Reshaping a nanobody against a Streptomyces ANTAR protein

Our target was an ANTAR domain-containing protein from Streptomyces. Its site combined an exposed loop with neighboring helices and strands, offering backbone to pair with and a hydrophobic patch bordered by charges.

The target sequence was: MSPADREEHLIAALLELADPAGGREAAGPVERLAAYCRRLPGVQAGGVLLADGRKPRVVAAGRDDAAEGLERVQVELDEGPCRDACRTGVGLTDVPLCHPDARARWPHFTARALEKGYSAATALPVRYRDRRLGAVNLFHQHGALTRREVAVGQALADAVGIGLAYRQDLHGLRDRTGQLQTALISRVLIEQAKGVLAERLGRTPDEAFVLMRRYARAHQTKLTEVARRIITGPAESGPFARAGRG

The starting nanobody was: QVQLVETGGGLVQAGGSLRLSCAASGRTSSPSAMAWFRQAPGTEREFVALILRDGSTNYADSVKGRFVISRDNDKNMAYLQMNSLKSEDTAIYYCGAEYFRPTEPSSREEAYSYWGQGTQVTVSS

This is the structural model for those sequences.
């Protein structure tokens, strides 16, 4: 692939990955992130962890069973450079897996990665502002990734972070809008019932509302349910059927 | 086995100066990043300053212009020169280090794998 072709593919990837509407499944953009990162020069394998709240989970390990096993180790044992990058929001580059400090810090992860033939790992956070949304694992030989490849990998991870953050915000707004719509419908029901009850009892709407609240409290019933029964029930058999009482 | 030892803490009058030192041992290479954090009673540990192996530095807003971090890579030392000290600077000061190369500087305590025991700095009015 020529340098110009590679640049065009990268630009398209960044735009695709940042799009919060990119498919219905959250895993789609993340799987594409893993695929793009595995195409970086020097990368032998890679996968992505996502943090749902505070606990990372494996989302995309690609088609490489070795990378899936390494991601699973980090999740199951709560140890590894990718797990650490997700927690801190800061990546680690070209971690030499045979180094005694790496073996002491991540004993199970380093043992497994060395068995698979990797001598280094690079972990890049998936993030947006203060949000720590996950991390990308890149497995390679020590010294095989340049600063440029690491920067490209981080840009791809950041693009996914933008898309995921906006997707989460859109879901939150939709949920809030639904809650507000439900509250409005409930208010309309209560106002209608006040009018109906006021007419039935020869009282003001304010007096009717007081009676509705007392009834709801006394019977441990939602005010909206009391209102619905007043509107839909016949005058003789619903709440307050014995009109004229004080 | 990595060990960090802070020295240089003490009691000082407001407006005075102190110099903290952090000695890192247990490796032949110097840390990729060294940082100072501080903790006053009843508070969370707060970022003060960091320095990378290449000499790049970052400071918390509350100490900019008053504190200067430096390091000696050959001696595996970091230093924090604290000038114009205020009563708000009273805290236990901790040195942190990270030996693996970070992608960027970080003011988060989780970015540092090794910590010292801390040294008390007390600023009297």
């Amino acid at each position: 692939m020529s340098p110009a072709d590679r640049e065009e593919h990268l630009i398209a990837a960044l735009l695709e990955l940042a799009d919060p509407a990119g498919g219905r499944e959250a895993a789609g953009p993340v799987e594409r992130l893993a695929a793009y990162c595995r195409r970086l020069p020097g990368v032998q394998a890679g996968g992505v962890l996502l943090a749902d709240g505070r606990k990372p989970r494996v989302v995309a390990a690609g088609r490489d069973d070795a990378a899936e096993g390494l991601e699973r180790v980090q999740v199951e044992l709560d140890e590894g450079p990718c797990r650490d990058a997700c927690r801190t929001g800061v990546g680690l580059t070209d971690v030499p897996l045979c180094h005694p400090d790496a073996r002491a810090r991540w004993p199970h992860f380093t043992a497994r990665a060395l068995e698979k033939g990797y001598s280094a790992a690079t972990a890049l956070p998936v993030r947006y502002r203060d949000r720590r949304l996950g991390a990308v694992n890149l497995f390679h030989q020590h010294g095989a990734l340049t600063r440029r490849e690491v920067a490209v990998g981080q840009a791809l991870a950041d693009a996914v972070g933008i898309g995921l953050a906006y997707r989460q915000d859109l879901h939150g707004l939709r949920d809030r809008t639904g809650q507000l719509q439900t509250a409005l419908i409930s208010r309309v029901l209560i106002e209608q019932a006040k009018g109906v009850l006021a007419e039935r009892l020869g009282r003001t709407p304010d007096e009717a509302f007081v009676l509705m609240r007392r009834y709801a409290r006394a019977h441990q019933t939602k005010l909206t349910e009391v209102a619905r029964r007043i509107i839909t029930g016949p005058a003789e058999s619903g709440p307050f059927a014995r009109a004229g009482r004080g | 086995q990595v060990q960090l030892v802070e020295t240089g803490g003490g009691l000082v009058q407001a407006g005075g100066s102190l110099r903290l030192s952090c000695a890192a041992s247990g490796r032949t290479s110097s840390p990729s990043a060294m940082a100072w954090f501080r903790q006053a009673p009843g508070t969370e540990r707060e970022f003060v300053a960091l320095i990378l192996r290449d000499g790049s530095t970052n400071y918390a807003d509350s100490v900019k212009g008053r504190f200067v971090i430096s390091r000696d890579n050959d001696k595996n030392m970091a230093y924090l020169q604290m000038n114009s000290l205020k009563s708000e600077d009273t805290a236990i000061y901790y040195c942190g280090a990270e030996y693996f190369r970070p992608t960027e500087p970080s003011s988060r305590e989780e970015a540092y794998s090794y910590w010292g025991q801390g040294t008390q700095v007390t600023v009297s009015s």

Numbering runs sequentially along each chain and follows no antibody scheme. All structures and binding outcomes here were predicted from modeled complexes, and none was measured.

The binder worked mainly through CDR3, with R27 reaching in from CDR1. Each step altered the best design so far, which I'll call the parent.

The first step was F100->G + R108->L, both in CDR3. F100 lay against target L92, V95, P96, D101, A102, R105 and W106, while R108 leaned on the similarly charged target R132. Taken as a pair, the changes were predicted to disfavor binding strongly, and the parent stayed. No reliable pose emerged. Glycine probably left the hydrophobic patch uncovered, though its effect could not be separated from that of R108->L.

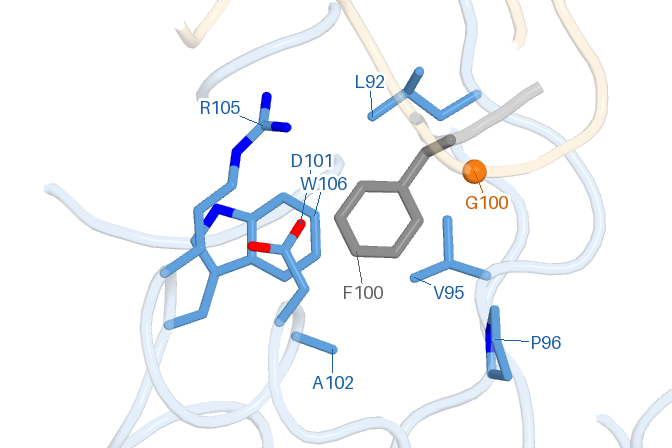
F100->G is laid onto the parent's pose near target L92, V95, R105 and W106, with the old side chain gray, the new residue orange and target residues blue. These views use one predicted model apiece and draw its polar contacts as dashes; the discussion ignores those that don't recur across predictions.

The next step, F100->L, changed only that ring on the hydrophobic patch. The modeled complex was likely tighter than the parent's, and this variant became the parent. Leucine kept target L92, V95, D101, R105 and W106, and exchanged P96 and A102 for H99. A branched, flexible hydrocarbon may have fitted this surface better than a flat ring.

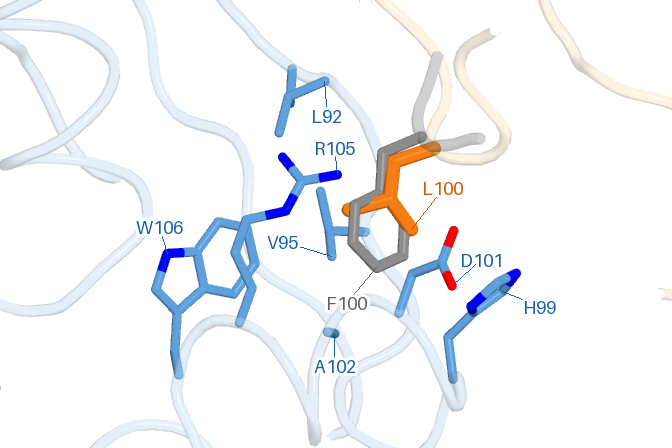
F100->L is shown among target L92, V95, H99, D101, R105 and W106.

Then came S113->Y, late in CDR3, where serine made a hydrogen bond to target R105. In summary, the prediction was an improvement, and the change was carried forward. Tyrosine gave up the hydrogen bond and rested against R105 instead. Aromatic rings pair well with arginine's flat, charged end, and that broader contact plausibly outweighed the lost bond.

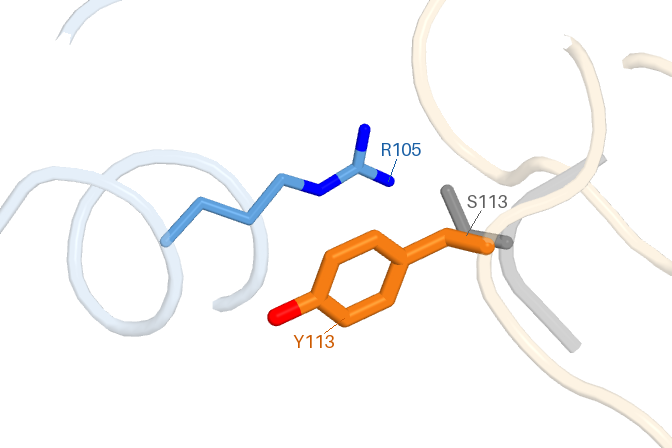
S113->Y is shown beside target R105.

In R27->W + R101->H, two binder arginines changed. R27 formed a salt bridge with target D101, and R101 in CDR3 both touched target T93 and shared a backbone hydrogen bond with it. The variant was predicted to bind less strongly and was dropped. Tryptophan lay against target P100 and D101 without the charge pairing, while histidine kept only the backbone bond. Either loss could have mattered.

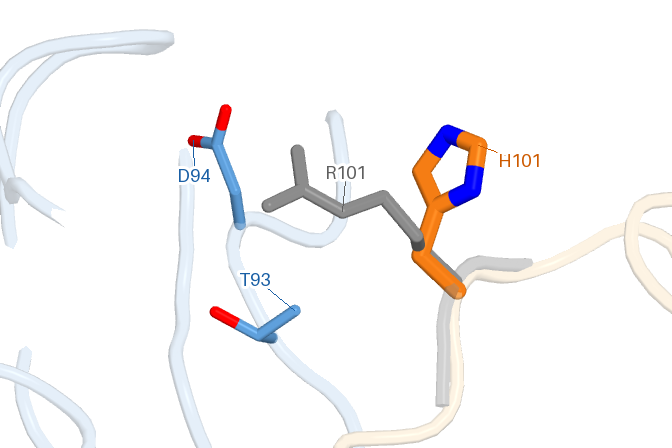
R101->H is shown with target T93 and D94.

The following step, R27->S + L100->E, altered the bridge to target D101 and the leucine covering target L92, V95 and W106. This variant's predicted grip was far looser than before, so the parent stood. The model found no convincing placement for it. Burying a carboxylate among hydrophobic groups, close to an aspartate, was probably costly, and removing the arginine may have added to that.

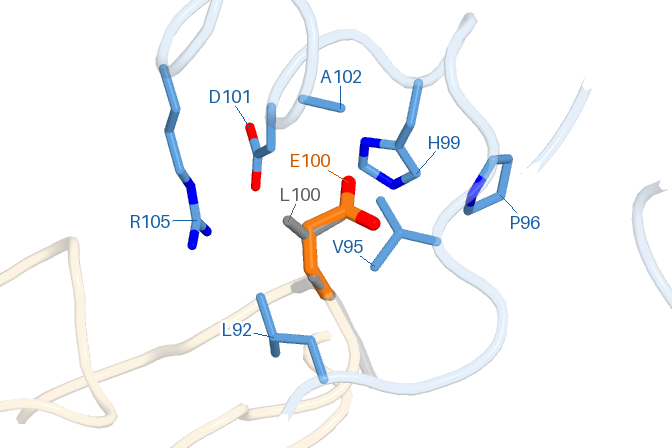
L100->E is laid onto the parent's pose near target L92, V95, H99, D101 and R105.

L100->H then replaced the same leucine on the same patch. Taken on its own, it appeared to disfavor binding in the model and was set aside. Histidine reached much the same target residues, with A102 in place of H99. Reaching them was apparently insufficient, perhaps because a polar ring pays more to leave water.

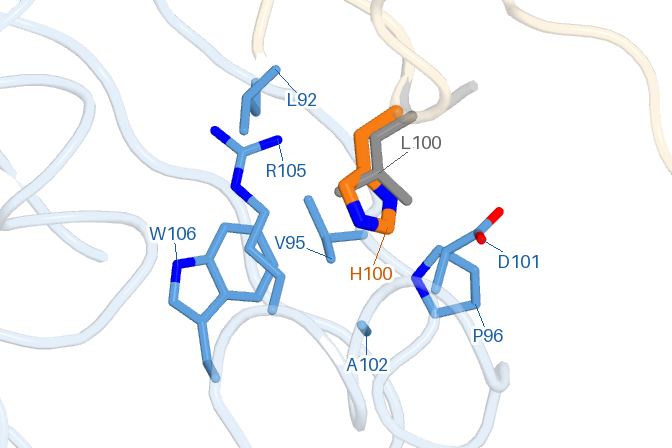
L100->H is shown among target L92, V95, A102, R105 and W106.

Next, R27->T + Y113->L changed the binder's partners for target D101 and R105, respectively. The computed complex was far looser than the parent's, and neither change was kept. Threonine had no lasting contact, leucine still met R105, and binder R108 and A111 came away from target V90. The missing salt bridge was a plausible cause, although losing the aromatic ring could also have contributed.

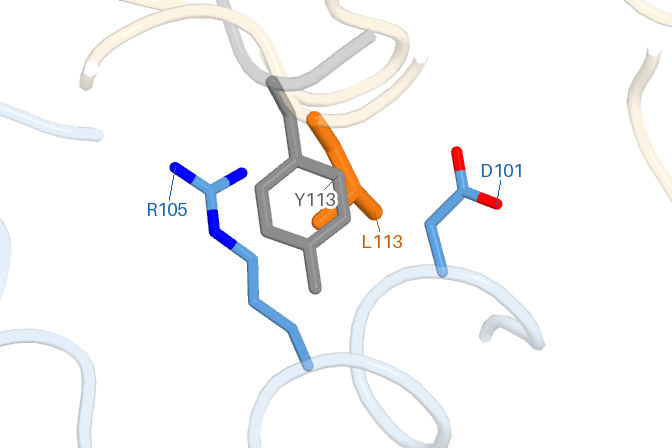
Y113->L is shown with target D101 and R105.

With R27->A + R108->Y, the step involved the arginine bridging to target D101 and the one lying on target V90 near R132. The prediction amounted to a large setback, leaving the parent in place. Neither new residue held a steady contact, the pose shifted, and binder L100 lost target H99 and D101. Any relief from repulsion near R132 was seemingly outweighed by lost anchoring.

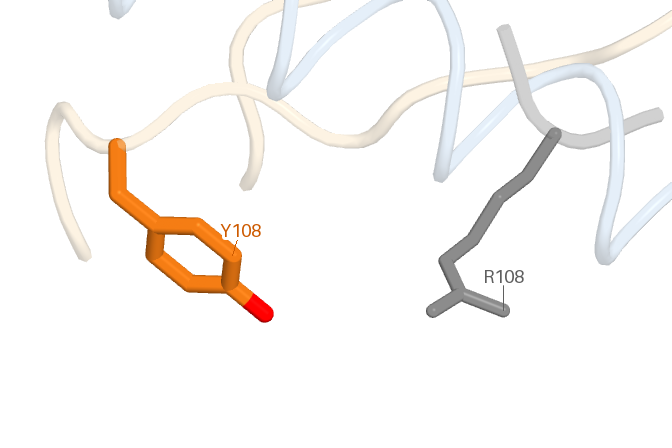
R108->Y is shown with the old binder laid onto the new pose and no target residue near enough to draw.

We then came to E104->W in CDR3, where glutamate formed a salt bridge with target R127. The variant was predicted to bind about as strongly, and the parent was retained. Tryptophan settled against target A151, while binder T103 traded some packing for hydrogen bonds to the backbone of target G91 and L92. These gains may have offset the lost bridge.

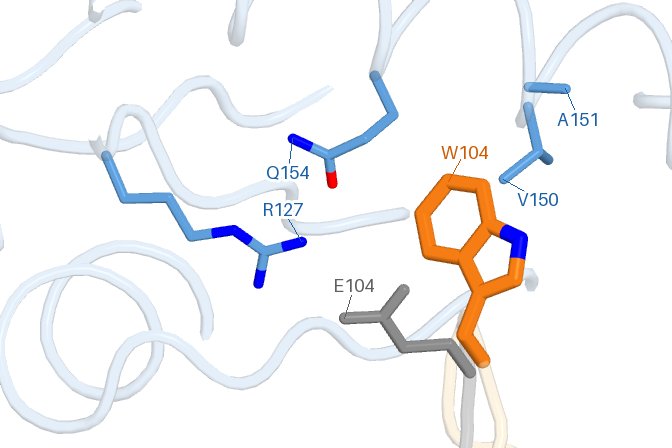
E104->W is shown with target R127, V150, A151 and Q154.

T103->I + E104->D changed that glutamate and its neighbor, which bonded backbone to backbone with target G91 and lay along G91, L92 and T93. The modeled grip was hardly tighter or looser than before, and the pair was not adopted. Isoleucine preserved those contacts and added target L124 and V150, while aspartate maintained the bridge to R127. The contacts did not explain why extra packing brought no gain.

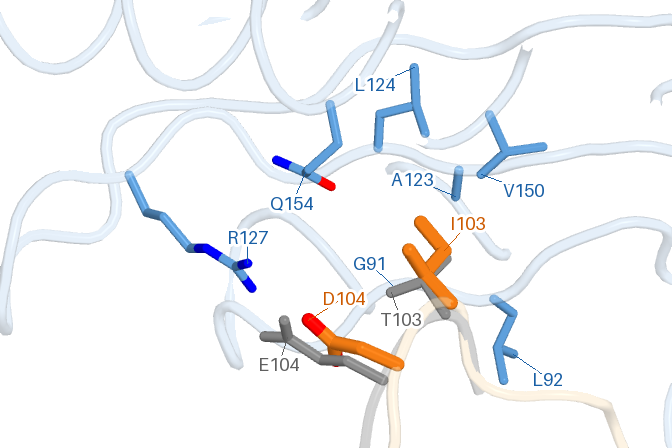
T103->I + E104->D is shown with target G91, L92, L124, R127 and V150.

R101->Y returned to the arginine lying along target T93. By itself, this change was predicted to disfavor binding, and it was discarded. Tyrosine retained the backbone bond but moved its side-chain contact to target P96, and binder R108 and A111 lost target V90. A long, positive side chain may have suited this spot, near target D94, better than a ring.

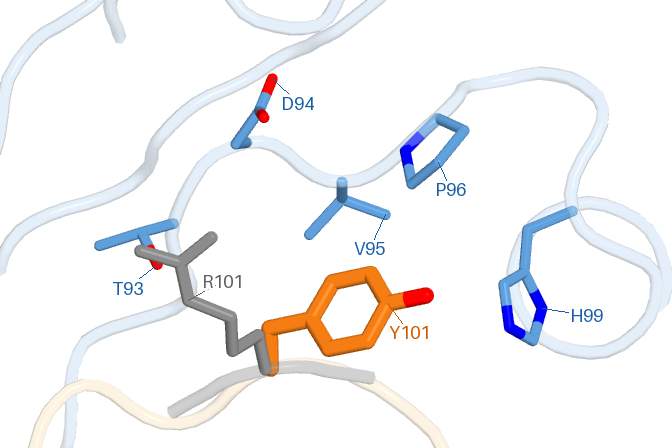
R101->Y is shown with target T93, D94, V95, P96 and H99.

The step Y99->F + P102->L involved two CDR3 residues in only glancing contact, Y99 with target H99 and D101, and P102 with target G91, L92 and T93. The resulting complex was predicted to be tighter, and this design became the parent. Both replacements still only brushed the target, with leucine now also near V90, so contacts did not account for the gain. Removing proline might have let the loop settle more comfortably, but neither change was tested alone.

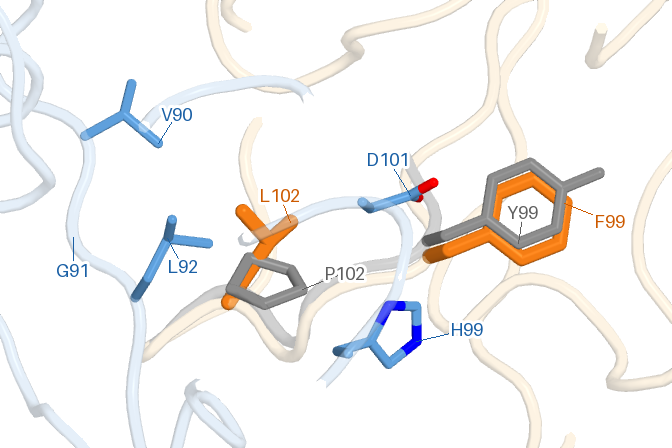
Y99->F + P102->L is shown with target V90, G91, L92, H99 and D101.

On that parent, L100->P replaced the leucine contacting target L92, V95, H99, D101, R105 and W106. In short, it was a large predicted setback and was rejected. Proline reached only L92, V95 and W106. Its compact ring probably covered too little of the patch, and may also have strained the loop.

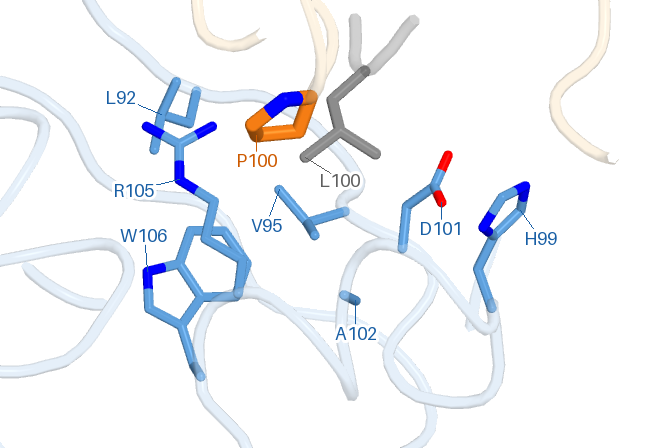
L100->P is shown among target L92, V95, H99, D101, R105 and W106.

Then came R101->A + Y113->F. In this parent, R101 had a salt bridge to target D94 as well as its T93 contacts, and Y113 rested on target R105. The variant was expected to bind less strongly, so the parent remained. Alanine kept only the backbone bond, whereas phenylalanine still lay against R105. That pointed toward the lost arginine, without excluding a role for tyrosine's hydroxyl.

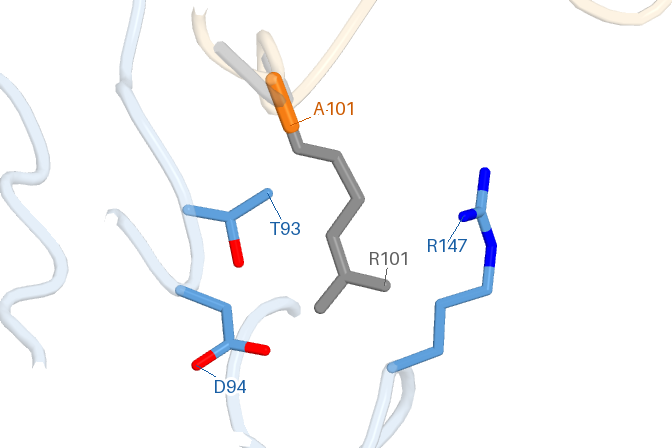
R101->A is shown with target T93, D94 and R147.

The best design overall carried Y99->F + F100->L + P102->L + S113->Y. It was predicted to bind far better than the start, with a confidently modeled interface.

Its sequence was: QVQLVETGGGLVQAGGSLRLSCAASGRTSSPSAMAWFRQAPGTEREFVALILRDGSTNYADSVKGRFVISRDNDKNMAYLQMNSLKSEDTAIYYCGAEFLRLTEPSSREEAYYYWGQGTQVTVSS

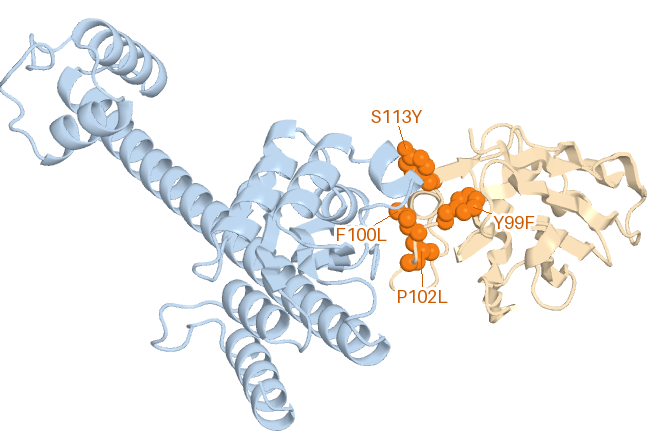
The whole final complex is shown with the target pale blue, the binder pale orange and side chains that differ from the start as orange spheres.

So what did this target want? Above all, the predictions favored a well-fitting hydrophobic side chain at binder position 100, over target L92, V95 and W106, with leucine the best of those tried. They favored tyrosine over serine at 113, against target R105, and phenylalanine at 99 together with leucine at 102. Binder positions 101 and 103 held the target loop through backbone bonds to T93 and G91, and arginine was preferred at 101, within reach of target D94. Positions 103 and 104 tolerated the side chains tried.

The predictions argued against polar, charged or very short residues at 100. They also favored keeping binder R27 opposite target D101, though R27, like R108, was only ever changed alongside another residue, so its own contribution remained an inference.